# Recognition of a carrier domain by a helical minibinder

The surface covered by the binder was a mostly helical patch of a carrier domain-containing protein from a Verrucomicrobiota bacterium. Leucine and methionine side chains lay there beside a serine and a run of acidic residues. The binder had 66 residues arranged in three helices.

Target sequence: MPTELTDEQIKKVNHEFRRCREGTAEAIINLRRTGDTALIPEILRGIVWRYVRPEAREQVEKASLETPLSALGMDSLMMLEVVLDVQDALDVTVEDAELRRVKTFNDVSELLMQRFTEIHQAA

Starting binder sequence: PKVTTPSDARRAVRLYWAAAGDREKHRRIVDALRQAYDEHADNSPASVALRQEILQQHANFLAGKQ

Folding the sequences together gives this model.
Amino acid sequence: MPTELTDEQIKKVNHEFRRCREGTAEAIINLRRTGDTALIPEILRGIVWRYVRPEAREQVEKASLETPLSALGMDSLMMLEVVLDVQDALDVTVEDAELRRVKTFNDVSELLMQRFTEIHQAA
Amino acid sequence: PKVTTPSDARRAVRLYWAAAGDREKHRRIVDALRQAYDEHADNSPASVALRQEILQQHANFLAGKQ
Repeated sequence: MPTELTDEQIKKVNHEFRRCREGTAEAIINLRRTGDTALIPEILRGIVWRYVRPEAREQVEKASLETPLSALGMDSLMMLEVVLDVQDALDVTVEDAELRRVKTFNDVSELLMQRFTEIHQAA
Repeated sequence: PKVTTPSDARRAVRLYWAAAGDREKHRRIVDALRQAYDEHADNSPASVALRQEILQQHANFLAGKQ
């Protein structure tokens, strides 16, 4: 688990996640520095915020973790885009069978926390 | 993959799920689907059919349907 990031790595994250909710790139950088998986729910929320229609963004900011992802106006293509961005943000790969079981923010967050731990903190 | 017809979309979605664990292939396929979706945003019957197919095929795979 790297705890130090180069200036180039920081610039890449800031660029790749520039369209997400304010604070998302910073949270990703903090996750990579510390391994603090408690940051993952807010990273997920910030990525979802990017993809929903502008009128749904306040709902995304206020949504409880038990909110179904479908209730936020996400279609299946948006869901794929979110998954790809999350995998890049966390540097993880999520299996498709796992994706079939998730329905809420909490389902996705718990899956991601588990995968992040398994991939980056197993040693 | 280039996506211009519903048949192209069905093939692309199948390739997506066949490439499990390959983030680069997944990104390329999703980018092609998004491009096709956005380039066919008009209300012509062909464009509506393509957009509906893109969304339906992936939703079916997520739900475990064929």

All structures and binding effects described here were predicted by computation, and none was measured experimentally. Each candidate was made from the baseline, the best design up to that point, and compared with it.

## Y16L + R34K

Binder Y16, in helix 1, rested against target L80. Binder R34, in helix 2, lay on target L77 and formed a salt bridge with E81. The model output for Y16L + R34K was severely impaired binding.

The candidate could not be placed reliably on the target. Lysine preserved the charge, so the loss of arginine's reach or of the aromatic ring may have mattered, but the two effects were not separated.

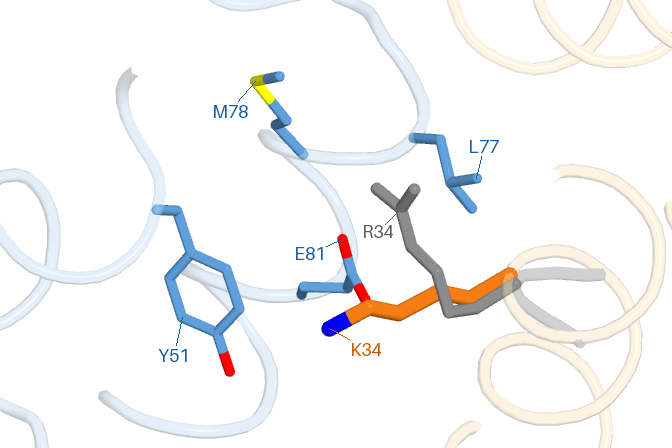
R34K overlaid on the earlier pose near target Y51, L77, M78 and E81, with the old side chain gray, the new one orange and target residues blue. In every panel, a dashed line is a polar contact in that particular model; the text counts only contacts that most of the models share.

## V13M + A41P

The next case was V13M + A41P, at binder positions in helix 1 and a loop, neither of which touched the target consistently. The pair was predicted to help binding and became the baseline.

The new residues made no lasting contact either. Elsewhere, binder W17 shifted from target D96 to R100, while binder R23 reached target T93 and binder H58 reached target L77. An indirect effect on helix arrangement was plausible, though the contacts did not establish a cause.

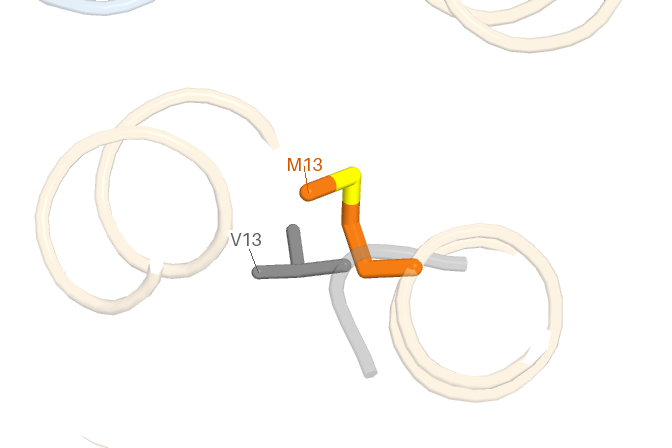
V13M, with no target residue near enough to be drawn.

## H58R + A59Y

In helix 3, binder H58 lay against target S76, L77 and L80, and binder A59 shared a backbone hydrogen bond with target S76. H58R + A59Y appeared in the model to impair binding.

R58 retained only target L80, Y59 merely grazed target S76, and binder W17 lost target R100. Two larger side chains may have been too much for this close approach.

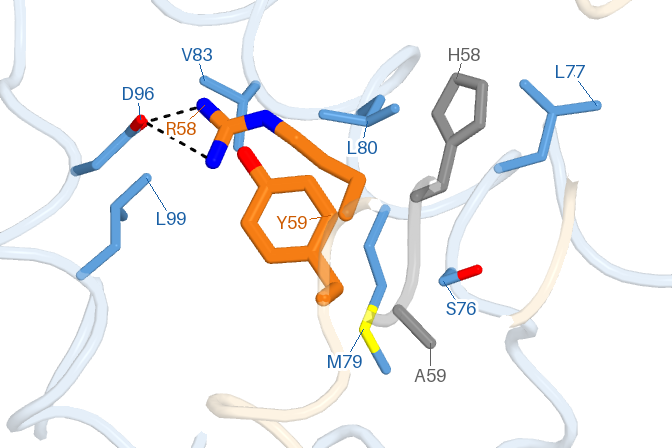
H58R + A59Y beside target S76, L77, M79, L80, V83, D96 and L99.

## R23V + A59L

Binder R23, in helix 2, hydrogen-bonded to the backbone of target Q87 and V92, paired with D91 and touched T93. Binder A59 had its backbone bond to target S76. In this binder, R23V + A59L sharply reduced predicted binding.

No dependable complex emerged. Valine could supply neither arginine's charge nor its side-chain hydrogen bonds, a likely cost, although added bulk at position 59 may have contributed.

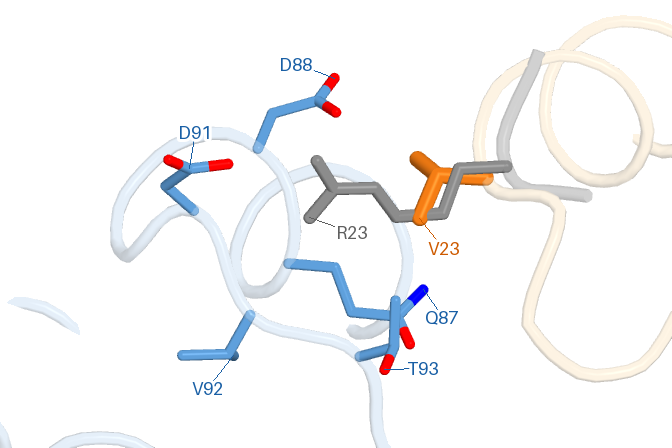
R23V near target Q87, D88, D91, V92 and T93.

## Y16G + F61K

Binder Y16 and F61 both touched target L80. From helix 3, F61 also met target D96 and shared a backbone hydrogen bond with R100. The Y16G + F61K mutant looked like a large step backward in modelled binding.

Its position on the target was uncertain. Removing two rings probably stripped nonpolar cover from target L80, and glycine may also have loosened helix 1.

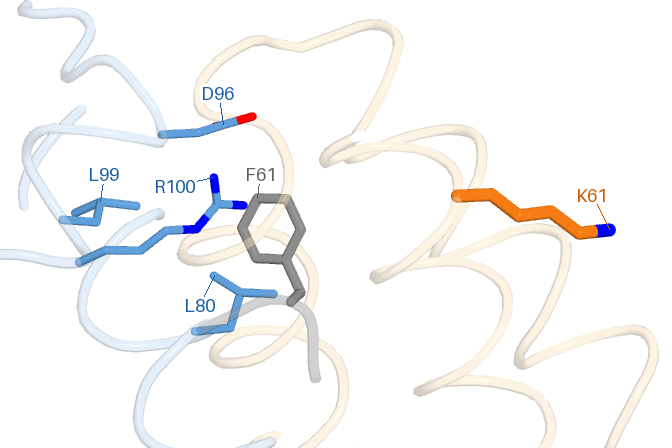
F61K overlaid on the earlier pose, with target L80, D96, L99 and R100.

## R34Y + L62W

Binder R34 touched target L77 and paired with E81, while binder L62, in helix 3, nestled against target S76, M79 and L80. For R34Y + L62W, the model returned much weaker binding.

Y34 still touched both target partners but formed no salt bridge. W62 kept leucine's contacts, adding target L99 and a hydrogen bond to the S76 backbone. Binder R23 and R27 gained salt bridges, yet several other contacts disappeared, and binder D31 came close to the like-charged target E81. Repulsion and displaced packing may have outweighed the additions.

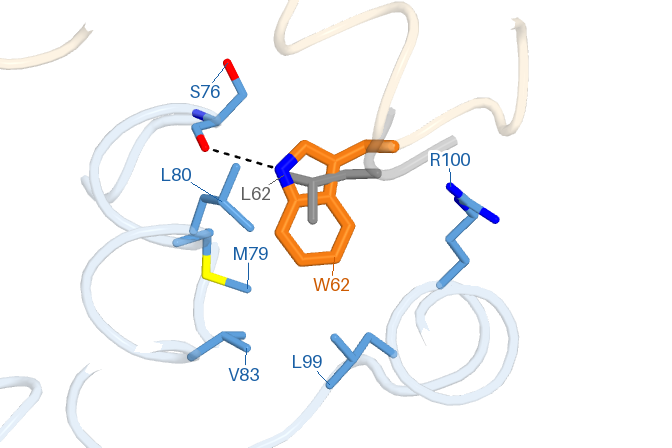
L62W among target S76, M79, L80, V83, L99 and R100.

## L62E

L62E changed only the binder leucine that lay on target S76, M79 and L80. Taken alone, it was predicted to hurt binding greatly.

The glutamate left that patch and only brushed target R100. Binder W17, H58 and F61 lost their respective contacts with target R100, L77 and L80. The cost of burying a carboxylate among nonpolar side chains, on an already acidic target, was a likely explanation.

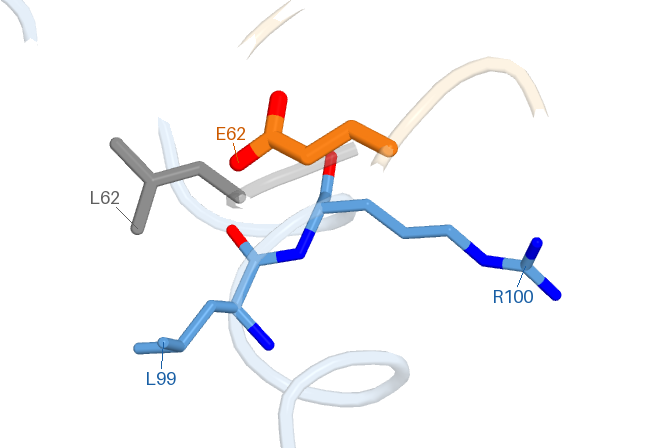
L62E near target L99 and R100, with the old binder overlaid on the new pose.

## Y16W + G64F

Binder Y16 leaned on target L80, whereas G64, in a binder loop, scarcely reached target R100. Y16W + G64F appeared to weaken computed binding.

W16 kept target L80 and hydrogen-bonded to D96, and F64 spread across target L69, S70, M74, D75 and M79. Binder R23 gained target D88 but lost T93, and binder W17 and F61 gave up interactions with target R100. Accommodating the new rings may have shifted the binder out of a better fit.

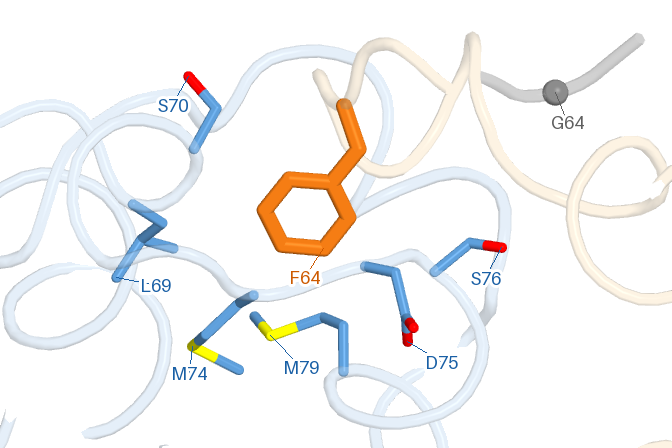
G64F with target L69, S70, M74, D75, S76 and M79, the old binder overlaid on the new pose.

## L62N

L62N put a neutral amide in place of the binder leucine covering target S76, M79 and L80. In this binder, the mutation greatly reduced expected binding.

N62 held no persistent contact, binder W17 lost target R100, and binder R23 packed less extensively. Because asparagine carried no charge, the result suggested that losing nonpolar packing here was costly in itself.

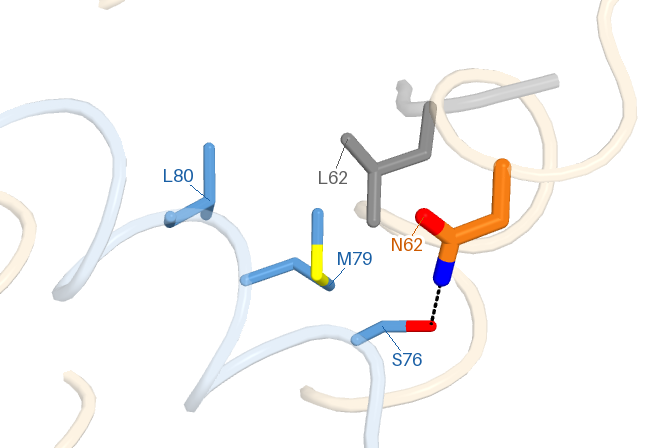
L62N beside target S76, M79 and L80.

## R23M + R27N

Binder R23 engaged target D91 and the nearby backbone. One turn along, binder R27 formed salt bridges with target D85 and D88, lay on L84 and hydrogen-bonded to its backbone. By prediction, the R23M + R27N mutant looked like a major setback.

The model found no convincing binding arrangement. Both replacements were neutral, which probably left the target's acidic cluster without complementary charge.

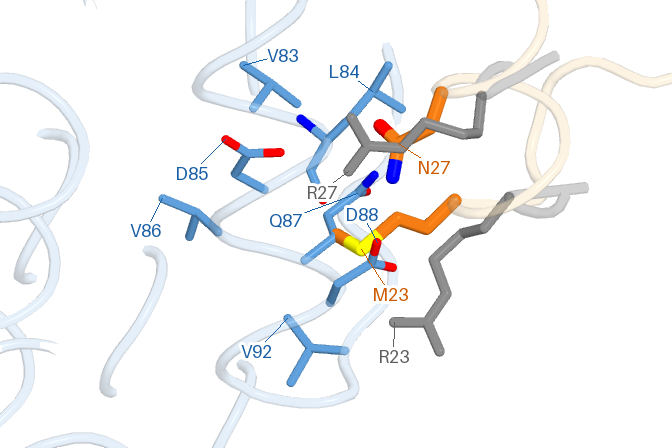
R23M + R27N overlaid on the earlier pose, with target V83, L84, D85, V86, Q87, D88 and V92.

## H26R

Binder H26, in helix 2, made only glancing contact with target L84. The model output for H26R was improved binding, and the mutation joined V13M + A41P in the baseline.

R26 formed a salt bridge with target D96. Binder R23 gained another with target D88, while ceasing to pack against V92 and T93. The longer, positively charged side chain apparently recruited a carboxylate that histidine had not engaged.

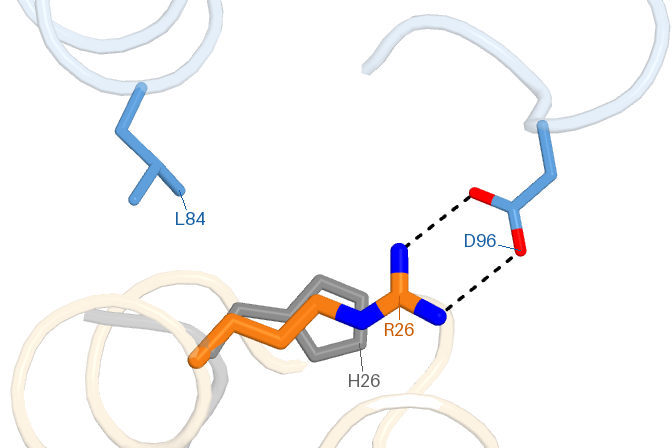
H26R with target L84 and D96.

## R27Y

R27Y isolated the binder arginine that held target L84 and paired with D85 and D88. It was predicted to hurt binding.

Y27 touched target L84 and D88 and made hydrogen bonds to the L84 backbone and to D85. Both salt bridges were gone, however, and binder R23 no longer packed against target D91. Neutral hydrogen bonds seemed an incomplete substitute for charge pairing.

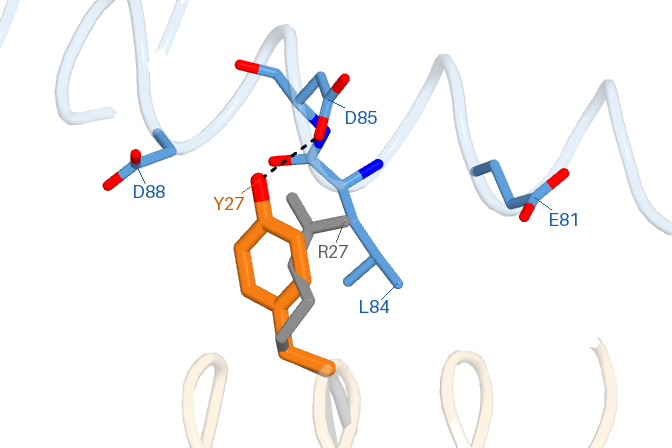
R27Y facing target E81, L84, D85 and D88.

## L62Q

L62Q introduced a longer amide where the binder leucine met target S76, M79 and L80. It appeared to impair modelled binding.

Q62 found no stable partner. Contacts shifted around it: binder M13 and V30 touched target L80, but binder H58 lost target L77. Glutamine's polar end probably suited this largely nonpolar patch less well than leucine did.

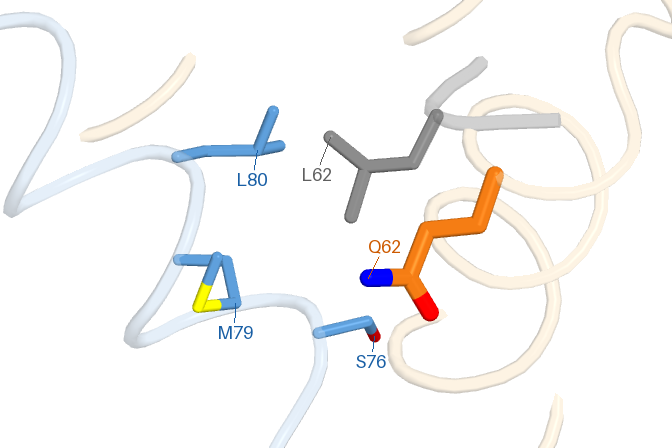
L62Q beside target S76, M79 and L80.

## L55M + H58S

Binder L55, in helix 3, touched target D75 and shared a backbone hydrogen bond with S76. Binder H58 covered target S76, L77 and L80. In this binder, L55M + H58S boosted predicted binding, and both mutations entered the baseline.

M55 extended across target D75, S76 and L77, while S58 kept target S76 and L80. Binder V30 gained contact with target L80 as binder Y16 lost it. A flexible methionine beside a smaller neighbor may have fitted more closely, though neither mutation was tested alone.

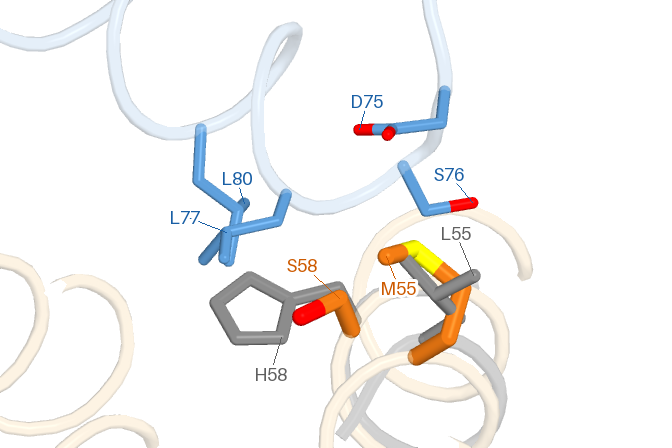
L55M + H58S against target D75, S76, L77 and L80.

## M13R + R34A

Binder M13 only skimmed target L80, while binder R34 lay on target L77 and paired with E81. The M13R + R34A mutant looked like a long step backward in computed binding.

R13 made no consistent contact. A34 retained target L77 but lost E81, as did binder V30, and binder S58 lost target L80. The missing salt bridge was a plausible cause, although an indirect effect of R13 could not be excluded.

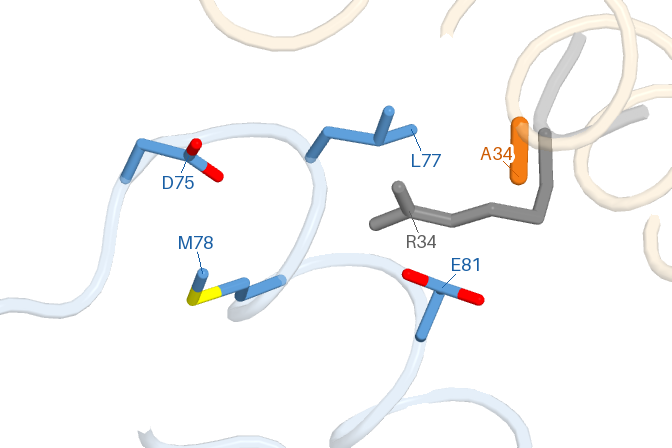
R34A near target D75, L77, M78 and E81.

## Y37F + S58A

Binder Y37, in helix 2, rested on target L77, and binder S58 on target S76 and L80. For Y37F + S58A, the model returned essentially unaltered binding, so the baseline was kept.

F37 and A58 preserved the same contacts. Each mutation removed a hydroxyl, suggesting that neither group contributed much, unless opposing effects cancelled.

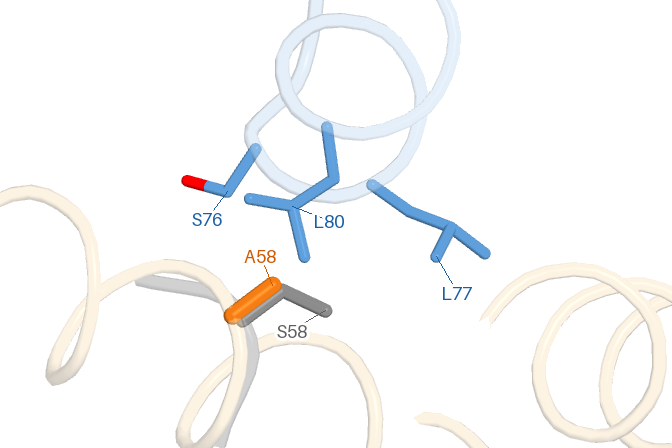
S58A beside target S76, L77 and L80.

## The resulting design

The best design carried V13M + H26R + A41P + L55M + H58S. Its predicted binding was far better than that of the starting design, and its interface was modelled with confidence.

Final binder sequence: PKVTTPSDARRAMRLYWAAAGDREKRRRIVDALRQAYDEHPDNSPASVALRQEIMQQSANFLAGKQ

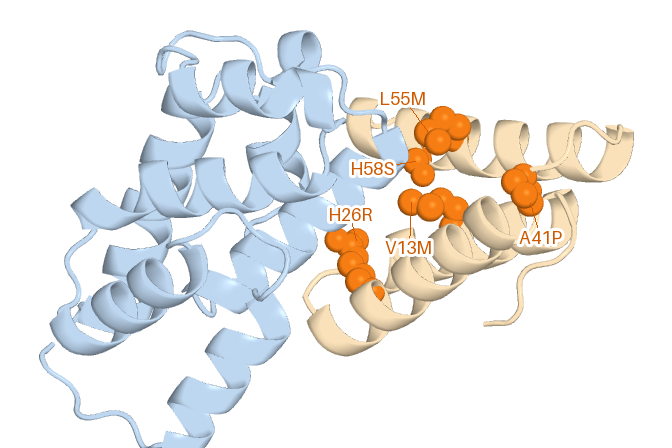
The whole final complex, with the target pale blue, the binder pale orange and side chains differing from the start as orange spheres.

## What the target favored

The predictions favored arginines along binder helix 2, facing the target's acids: R23 at D88 and D91, R26 at D96, R27 at D85 and D88, and R34 at E81. Single mutations supported positions 26 and 27, whereas the evidence for 23 and 34 came from paired changes.

Beside these charges, the predictions favored close, mostly nonpolar packing. Leucine at binder position 62, against target M79 and L80, was the clearest preference. Binder V30 covered target L80 and L84, and the rings of binder F61 and W17 met target L80 and R100, respectively. Methionine at binder position 55 worked together with a small residue at 58, and either tyrosine or phenylalanine at 37 appeared to suit target L77.

The predictions disfavored neutralizing the arginines, placing polar or acidic residues at binder position 62, enlarging 58 and 59 together, and removing the rings at 16 and 61 together. Candidates with bulky new aromatics at 62 or 64 gained contacts yet fared worse, suggesting that preserving the existing charge pairs and fit mattered more than covering extra surface.